Client: A histidine sits in a loop just beyond a helix on this target, a hydrolase from a Verrucomicrobiota bacterium. The nanobody I'm starting from lies against it.

The target sequence is: MKNANIFVDVDLTLVDANRNLLAGATEALTKLKDKGCHLFLWSTNGADYARKIASLYHLTEMFEGFSAKPDIIIDDMPGTVLNPFVFDVNAEESWPVLADRIIRKHID

The starting nanobody is: QVQLQESGGGLVQAGGSLRLSCAASGSTLSNYTRGWYRQAPGKEREFVATIASNGVAKYADSVKGRFTISRDNAKNTVYLQMNSLKPEDTAVYYCAVIVFDFDSDGDEYYYWGQGTQVTVSS

In silico complex, binder last:
Amino acid sequence: MKNANIFVDVDLTLVDANRNLLAGATEALTKLKDKGCHLFLWSTNGADYARKIASLYHLTEMFEGFSAKPDIIIDDMPGTVLNPFVFDVNAEESWPVLADRIIRKHID
Amino acid sequence: QVQLQESGGGLVQAGGSLRLSCAASGSTLSNYTRGWYRQAPGKEREFVATIASNGVAKYADSVKGRFTISRDNAKNTVYLQMNSLKPEDTAVYYCAVIVFDFDSDGDEYYYWGQGTQVTVSS
Repeated sequence: MKNANIFVDVDLTLVDANRNLLAGATEALTKLKDKGCHLFLWSTNGADYARKIASLYHLTEMFEGFSAKPDIIIDDMPGTVLNPFVFDVNAEESWPVLADRIIRKHID
Repeated sequence: QVQLQESGGGLVQAGGSLRLSCAASGSTLSNYTRGWYRQAPGKEREFVATIASNGVAKYADSVKGRFTISRDNAKNTVYLQMNSLKPEDTAVYYCAVIVFDFDSDGDEYYYWGQGTQVTVSS
């Protein structure tokens, strides 16, 4: 997959419950970006919240966009809406392990 | 209760180098953004550099390429390496802790050190 679009969740994915950055996240996201991936940050708490969290960690340049998570999608092919690969970083050993898996399975 | 102590200031000739340190006590600051600001006589305090807990740094345009901010979380200390110093860099340098308060609509709060004088002579 070339130029993959990767949407990263904020709470319990980029940051923990206290809004501390999860270990290895910056390095892992940098690796994905260096492989040509397009990174986006989204949250059920909205685009402004996502942008503020990224700003706290000087990561606003890491992401090409910030959004809410959608409740409704309007698309010309609604029955064939994209079937993305979905990962839970908390089911992985770490952010670096997750990034290496994404690269190996989907990017390279 | 957080106490910040700057050190490493002094008199240096133009083109010289200094390394500032800011040790913190009273609380672990590994999860907070640390920074350096400066204030010349008769001027407002201005941004110099900040470093987030993930090690990502930002710099004022006037110091890019000459100054490097770093942190040592084990020592609860932040550093500013200042190279190619100019007379215009003469100021009191303050270290800062920047705390983001999501409960108060995302306001930023600053805790300041007492400052260290840097004087760059021509």

Consultant: That is the target's H58. All the structures and outcomes here are computed, not measured. Numbering runs sequentially along each chain, with no antibody scheme. Substitutions are always in the binder, and the partners they touch are always the target's. Each candidate is built on, and compared with, the best design so far, the incumbent.

Client: What about T33I, D101Q and G106E together? T33 in CDR1 grazes L56 and H58. In CDR3, D101 has no steady partner and G106 brushes K52.

Consultant: The modelled interaction gets much stronger, and this becomes the incumbent. I33 packs against L56 and H58, Q101's backbone hydrogen-bonds to K52, and E106 only brushes that lysine. Elsewhere, the binder's N31 gains a hydrogen bond to N20, F100 meets S55 and F102 meets K52, while D105 loses its backbone bond to K52. Isoleucine plausibly suits the leucine surface better than threonine, but no substitution can be credited alone.

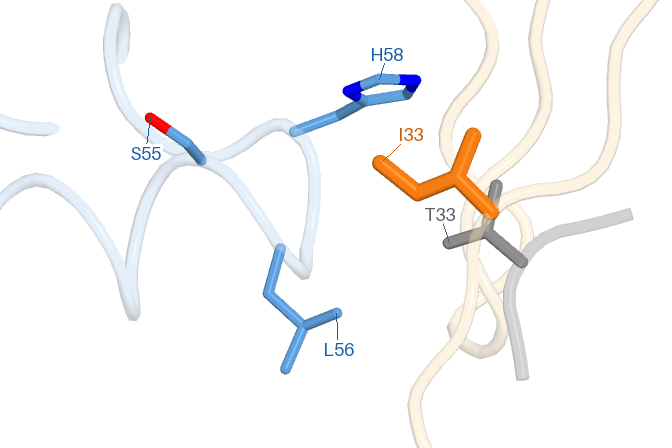
T33I near the target's S55, L56 and H58, with the old side chain gray, the new one orange and target residues blue. Dashes in these pictures mark polar contacts in a single prediction; the description keeps to bonds found in a majority of the models.

Client: And A52M? That CDR2 alanine rests against Y57 and H58.

Consultant: It is heavily disfavored by the calculation, which finds no reliable binding pose. The alanine probably occupies a space too tight for methionine.

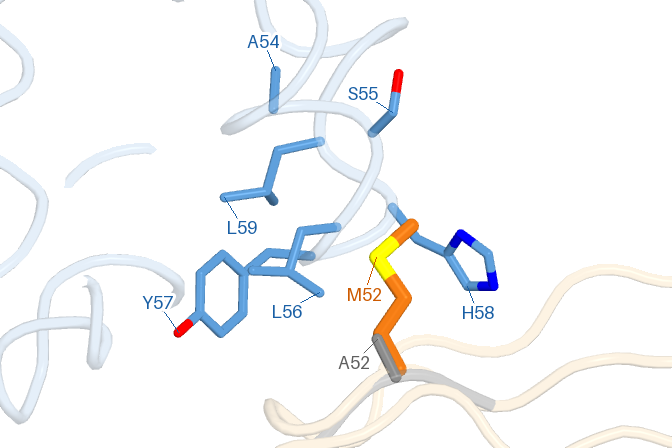
A52M laid onto the incumbent's pose, near the target's L56, Y57 and H58.

Client: Take N31Y, S53Q, A57R and F102Y. N31 hydrogen-bonds to N20, Y57 and the backbone of N18. S53 skims Y57, A57 skims H58, and F102 packs against R19, Y49, K52, I53 and L56.

Consultant: The modelled interaction is far weaker, with no convincing pose. All four side chains grow, so crowding is possible, but I can't say where.

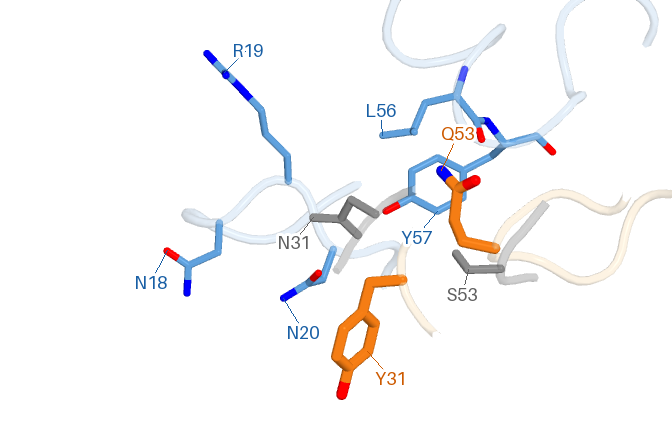
N31Y and S53Q laid onto the incumbent's pose, near the target's N18, N20 and Y57.

Client: How about N31F, I33Y, S53W and F100Y? Besides N31's hydrogen bonds and S53's slight touch, that alters I33 against L56 and H58, and F100 against K52, S55 and L56.

Consultant: The calculation strongly disfavors them and cannot place the binder with confidence. Three added aromatic side chains may be more than this face accommodates.

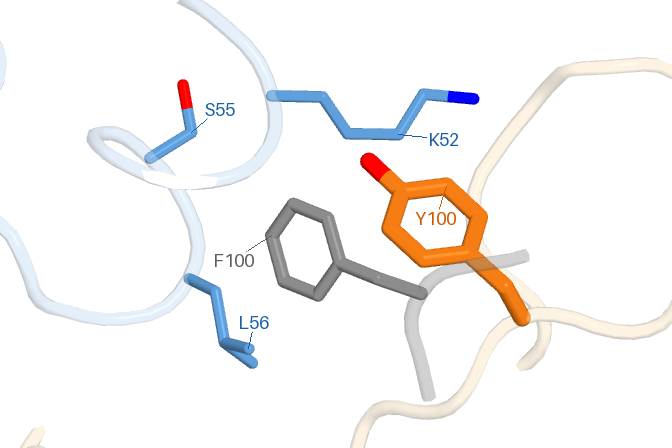
F100Y laid onto the incumbent's pose, beside the target's K52, S55 and L56.

Client: Consider T50E, N54W and A57Y, all in CDR2. T50 hydrogen-bonds to H58, which A57 hardly reaches. N54 packs against L21 and Y57, and hydrogen-bonds to T26 and Y57's backbone.

Consultant: Here the modelled interaction gets much weaker, and the pose is uncertain. Two short hydrogen-bonding side chains go at once, and either loss could matter.

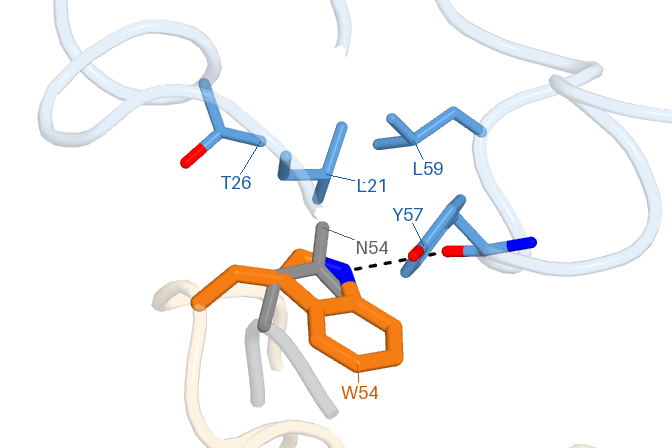
N54W near the target's L21, T26, Y57 and L59.

Client: What does N54F do alone, replacing the asparagine that links T26 and Y57?

Consultant: It is sharply disfavored by the calculation, leaving no trustworthy pose. This isolates position 54. Phenylalanine is larger and its ring cannot make the amide's hydrogen bonds, so the site likely needs a compact polar group.

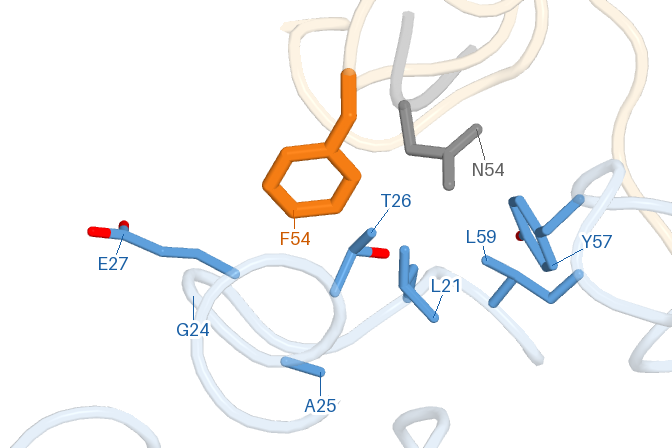
N54F near the target's L21, T26, Y57 and L59.

Client: Suppose we have N31D, I33W and K58F. N31 bonds to N18, N20 and Y57, I33 lies against L56 and H58, and the binder's K58 also leans on H58.

Consultant: That makes the modelled interaction far weaker, without a dependable pose. Aspartate gives up a hydrogen-bond donor, and two rings might crowd the histidine, but these effects aren't separable.

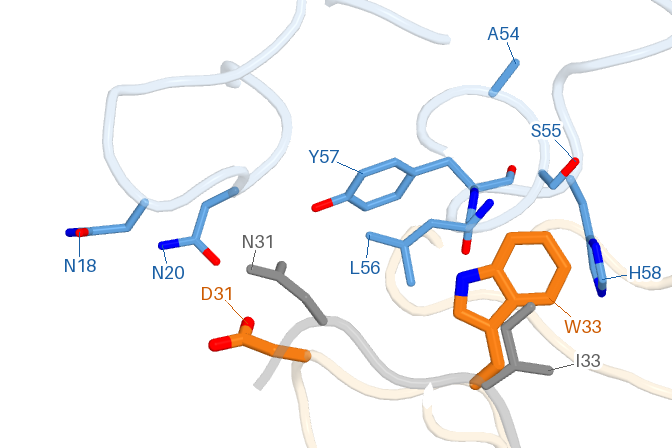
I33W and N31D laid onto the incumbent's pose, near the target's N18, N20, L56 and H58.

Client: And N54F with K58R and F102W? N54 bonds to T26 and Y57, K58 touches H58, and F102 covers the patch around Y49 and I53.

Consultant: The set is heavily disfavored by the calculation, and no clear pose emerges. N54F does that by itself, so we learn little about its companions.

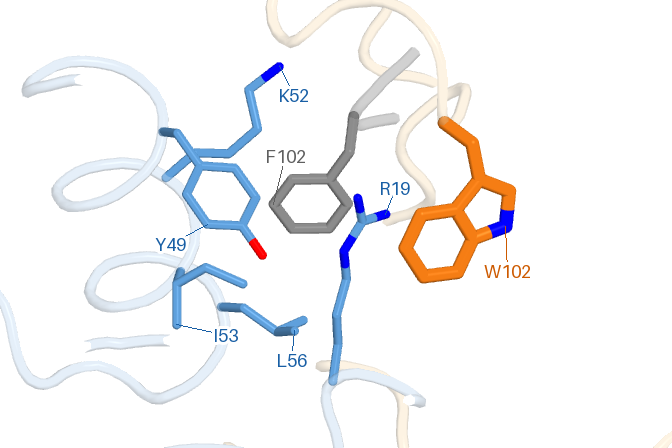
F102W laid onto the incumbent's pose, near the target's R19, Y49, K52, I53 and L56.

Client: What of S30Y, N54G and D103I? S30 in CDR1 has no steady contact, N54 has its two hydrogen bonds, and D103 in CDR3 just reaches R19.

Consultant: A much weaker modelled interaction results, with the pose unresolved. Glycine removes N54's side chain and adds flexibility, a plausible cause, though the other substitutions may contribute.

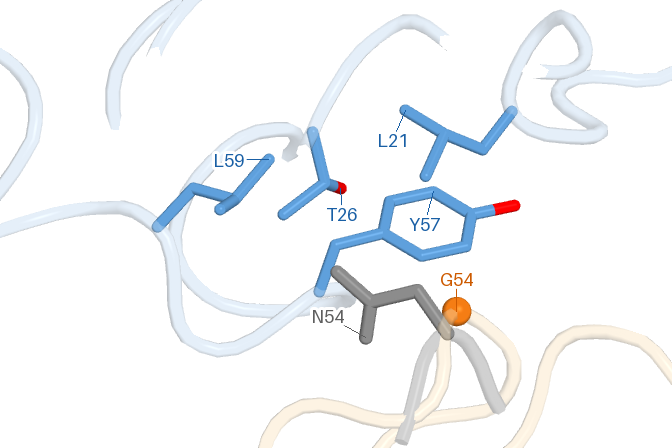
N54G near the target's L21, T26, Y57 and L59.

Client: Then there's N31F, Y32F, N54D and E106Q. Both asparagines hydrogen-bond to the target, while Y32 in CDR1 grazes L56 and E106 grazes K52.

Consultant: The calculation strongly disfavors this candidate and settles on no pose. Aspartate keeps N54's shape but normally cannot donate a hydrogen bond to a backbone carbonyl. That might matter, although it comes with three other changes.

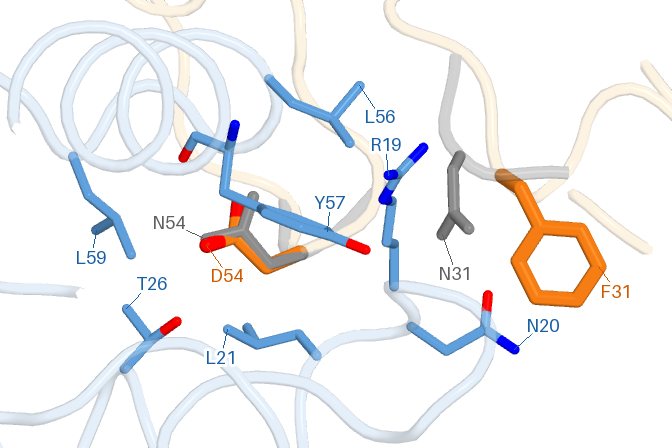
N31F and N54D laid onto the incumbent's pose, near the target's N20, L21, T26 and Y57.

Client: How do S30R, I33V, R34M and F100P fare? S30 and R34 in CDR1 lack steady partners. I33 meets L56 and H58, and F100 meets K52, S55 and L56.

Consultant: The modelled interaction gets far weaker, and the placement is unreliable. Two side chains covering the target's L56 shrink, and proline may also distort CDR3.

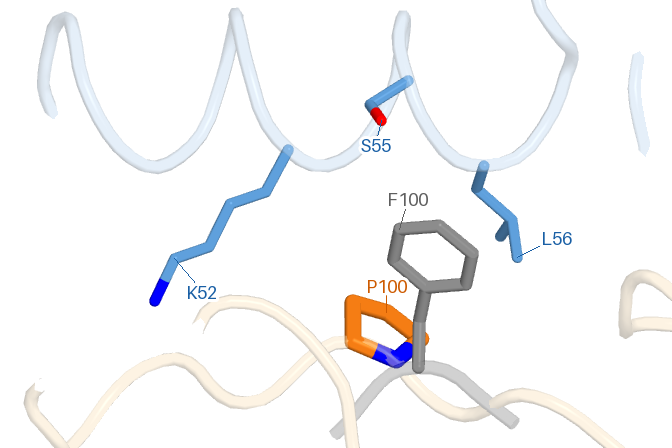
F100P beside the target's K52, S55 and L56.

Client: What about I33L, N54K, K58H and F102I? I33 and K58 both touch H58, N54 bonds to T26 and Y57, and F102 lies across the helix at Y49, I53 and L56.

Consultant: They are greatly disfavored by the calculation, with no credible pose. Losing the amide at 54 or the ring at 102 could explain it. The milder I33L can't be judged separately.

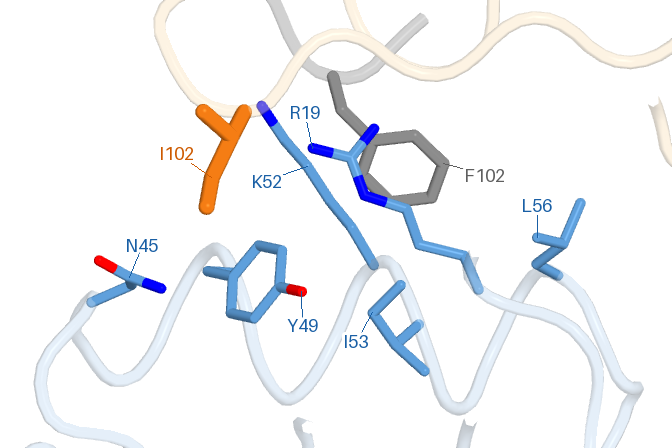
F102I near the target's R19, Y49, K52, I53 and L56.

Client: And A52V alone, where the alanine meets Y57 and H58?

Consultant: The modelled interaction gets much weaker, although a pose survives. Valine keeps both partners, but the binder's N54 loses its packing against L21 and its bond to T26, and N31 stops packing against N20. The backbones of S104 and E106 gain bonds to K52, while D105 approaches the target's like-charged D48. Even this little extra bulk seems to shift the binder, which fits the methionine result.

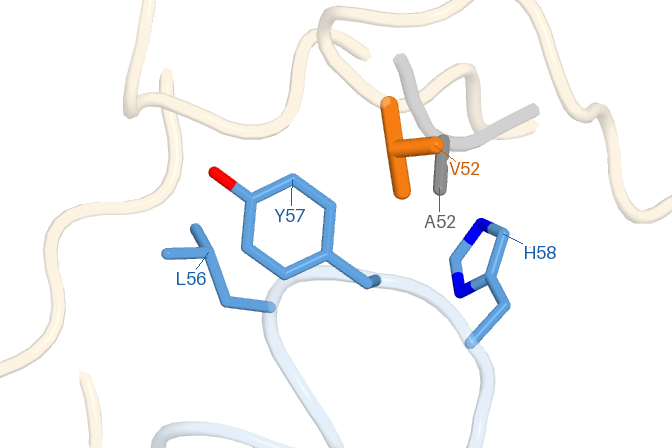
A52V beside the target's L56, Y57 and H58.

Client: Take Y32R, N54Y and Q101M. Y32 skims L56, N54 links T26 and Y57, and Q101's backbone bonds to K52.

Consultant: The calculation disfavors them by a wide margin and offers no firm pose. Tyrosine at 54 probably shares phenylalanine's problem, though it isn't isolated here.

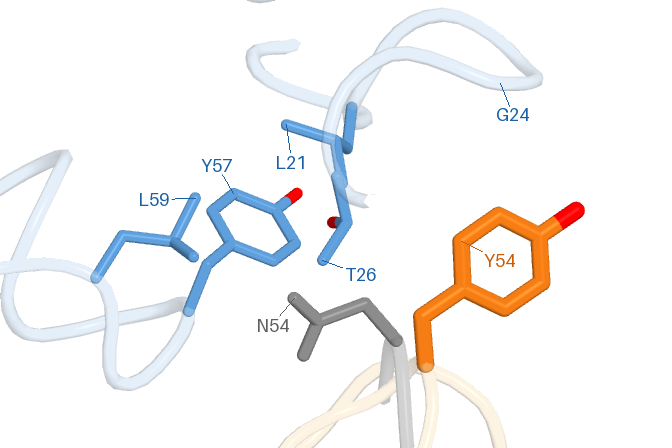
N54Y laid onto the incumbent's pose, near the target's L21, T26 and Y57.

Client: What does N31W do alone? The asparagine packs against N20 and hydrogen-bonds to it, to Y57 and to N18's backbone.

Consultant: The modelled interaction gets stronger, making this the incumbent. Tryptophan keeps a bond to N18's backbone and trades the N20 and Y57 contacts for packing against R19 and L56. Its indole offers both a donor and a broad surface, which may explain the gain. The earlier rings at 31 came with other substitutions, so those losses needn't reflect this position.

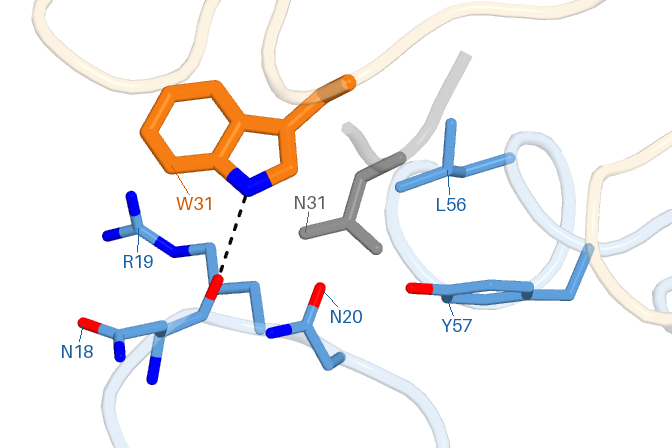
N31W near the target's N18, R19, N20, L56 and Y57.

Client: Consider Y32E, N54G and F102V. Y32 brushes L56, N54 still bonds to T26 and Y57, and F102 spans R19, Y49, K52, I53 and L56.

Consultant: Far weaker is the verdict on the modelled interaction, and the pose is in doubt. Stripping down both 54 and 102 probably removes support on either side of the site.

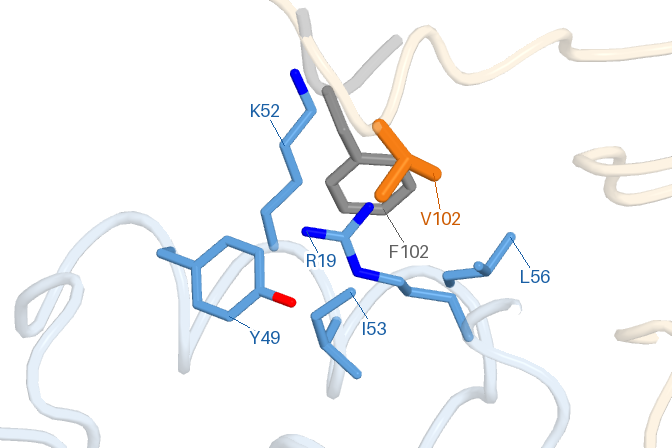
F102V near the target's R19, Y49, K52, I53 and L56.

Client: How about W31N, I51L, V56L and F102W? W31 bonds to N18's backbone and packs against R19 and L56. In CDR2, I51 grazes H58 and V56 rests against it. F102 covers its patch around I53.

Consultant: This is favored by the calculation and takes over as incumbent. The restored N31 bonds to the backbones of N18 and R19 and packs against L56, while L51 still only grazes H58. The binder's new L56 reaches T26 and L59 as well as H58, and W102 keeps phenylalanine's partners. Longer reach at 56 and a broader ring at 102 may help, but neither is isolated, and we can't conclude that asparagine beats tryptophan at 31.

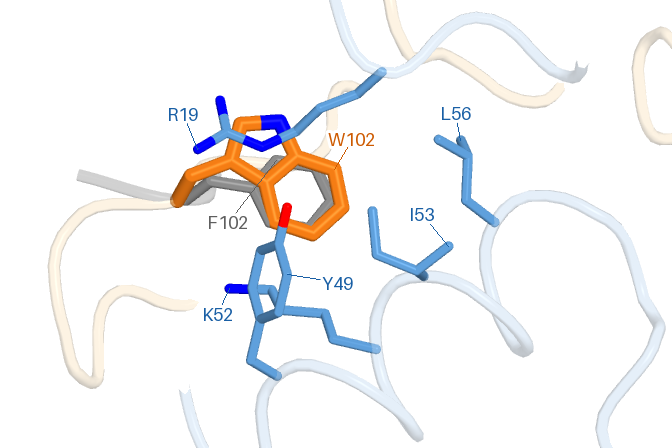
F102W near the target's R19, Y49, K52, I53 and L56.

Client: And K58L? That CDR2 lysine lies against the target's H58.

Consultant: The modelled interaction gets much weaker, with no reliable pose. One packing contact doesn't explain so large an effect, though lysine's length or charge may matter.

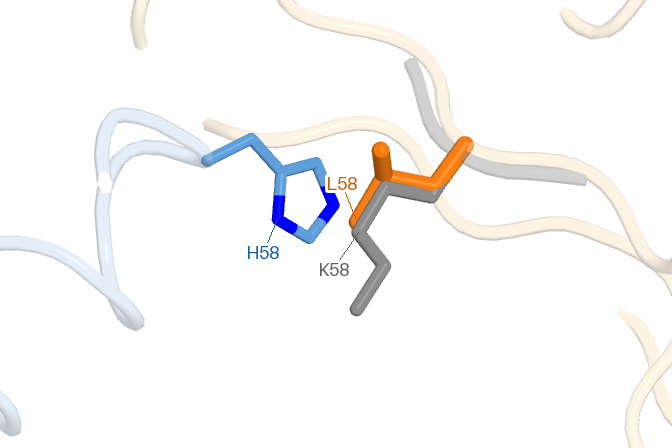
K58L laid onto the incumbent's pose, beside the target's H58.

Client: Which design comes out best overall?

Consultant: The one carrying T33I, I51L, V56L, D101Q, F102W and G106E, with N31 restored. Its modelled interaction is much stronger than the starting design's, although the predicted interface is only moderately confident.

Its sequence is: QVQLQESGGGLVQAGGSLRLSCAASGSTLSNYIRGWYRQAPGKEREFVATLASNGLAKYADSVKGRFTISRDNAKNTVYLQMNSLKPEDTAVYYCAVIVFQWDSDEDEYYYWGQGTQVTVSS

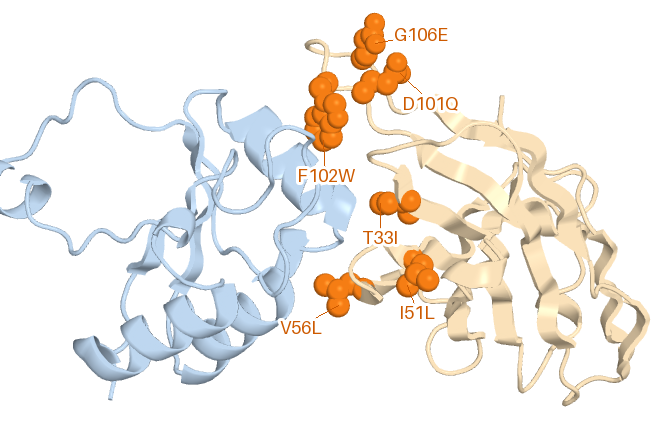
The whole final complex, with the target pale blue, the binder pale orange and the side chains that differ from the start as orange spheres.

Client: So what does this target want from a binder?

Consultant: The predictions favor a close fit around its H58, supplied by the binder's I33, L56 and K58, a hydrogen bond from T50, and a small alanine at 52. They favor asparagine at binder position 54, bonding to the target's T26 and Y57 backbone. At 31, asparagine or tryptophan can bond to the target's N18 backbone.

Along the target's helix, the favored designs place aromatic rings at binder positions 100 and 102, with phenylalanine or tryptophan at the latter, while the backbones of Q101 and E106 engage the target's K52 in the best design. Those preferences rest on combined substitutions, so they are less certain.

The clearest things to avoid, according to the predictions, are extra bulk at binder position 52, phenylalanine at 54 and leucine at 58. Every other replacement of N54 also appears only in disfavored candidates, so the calculation favors leaving that asparagine in place.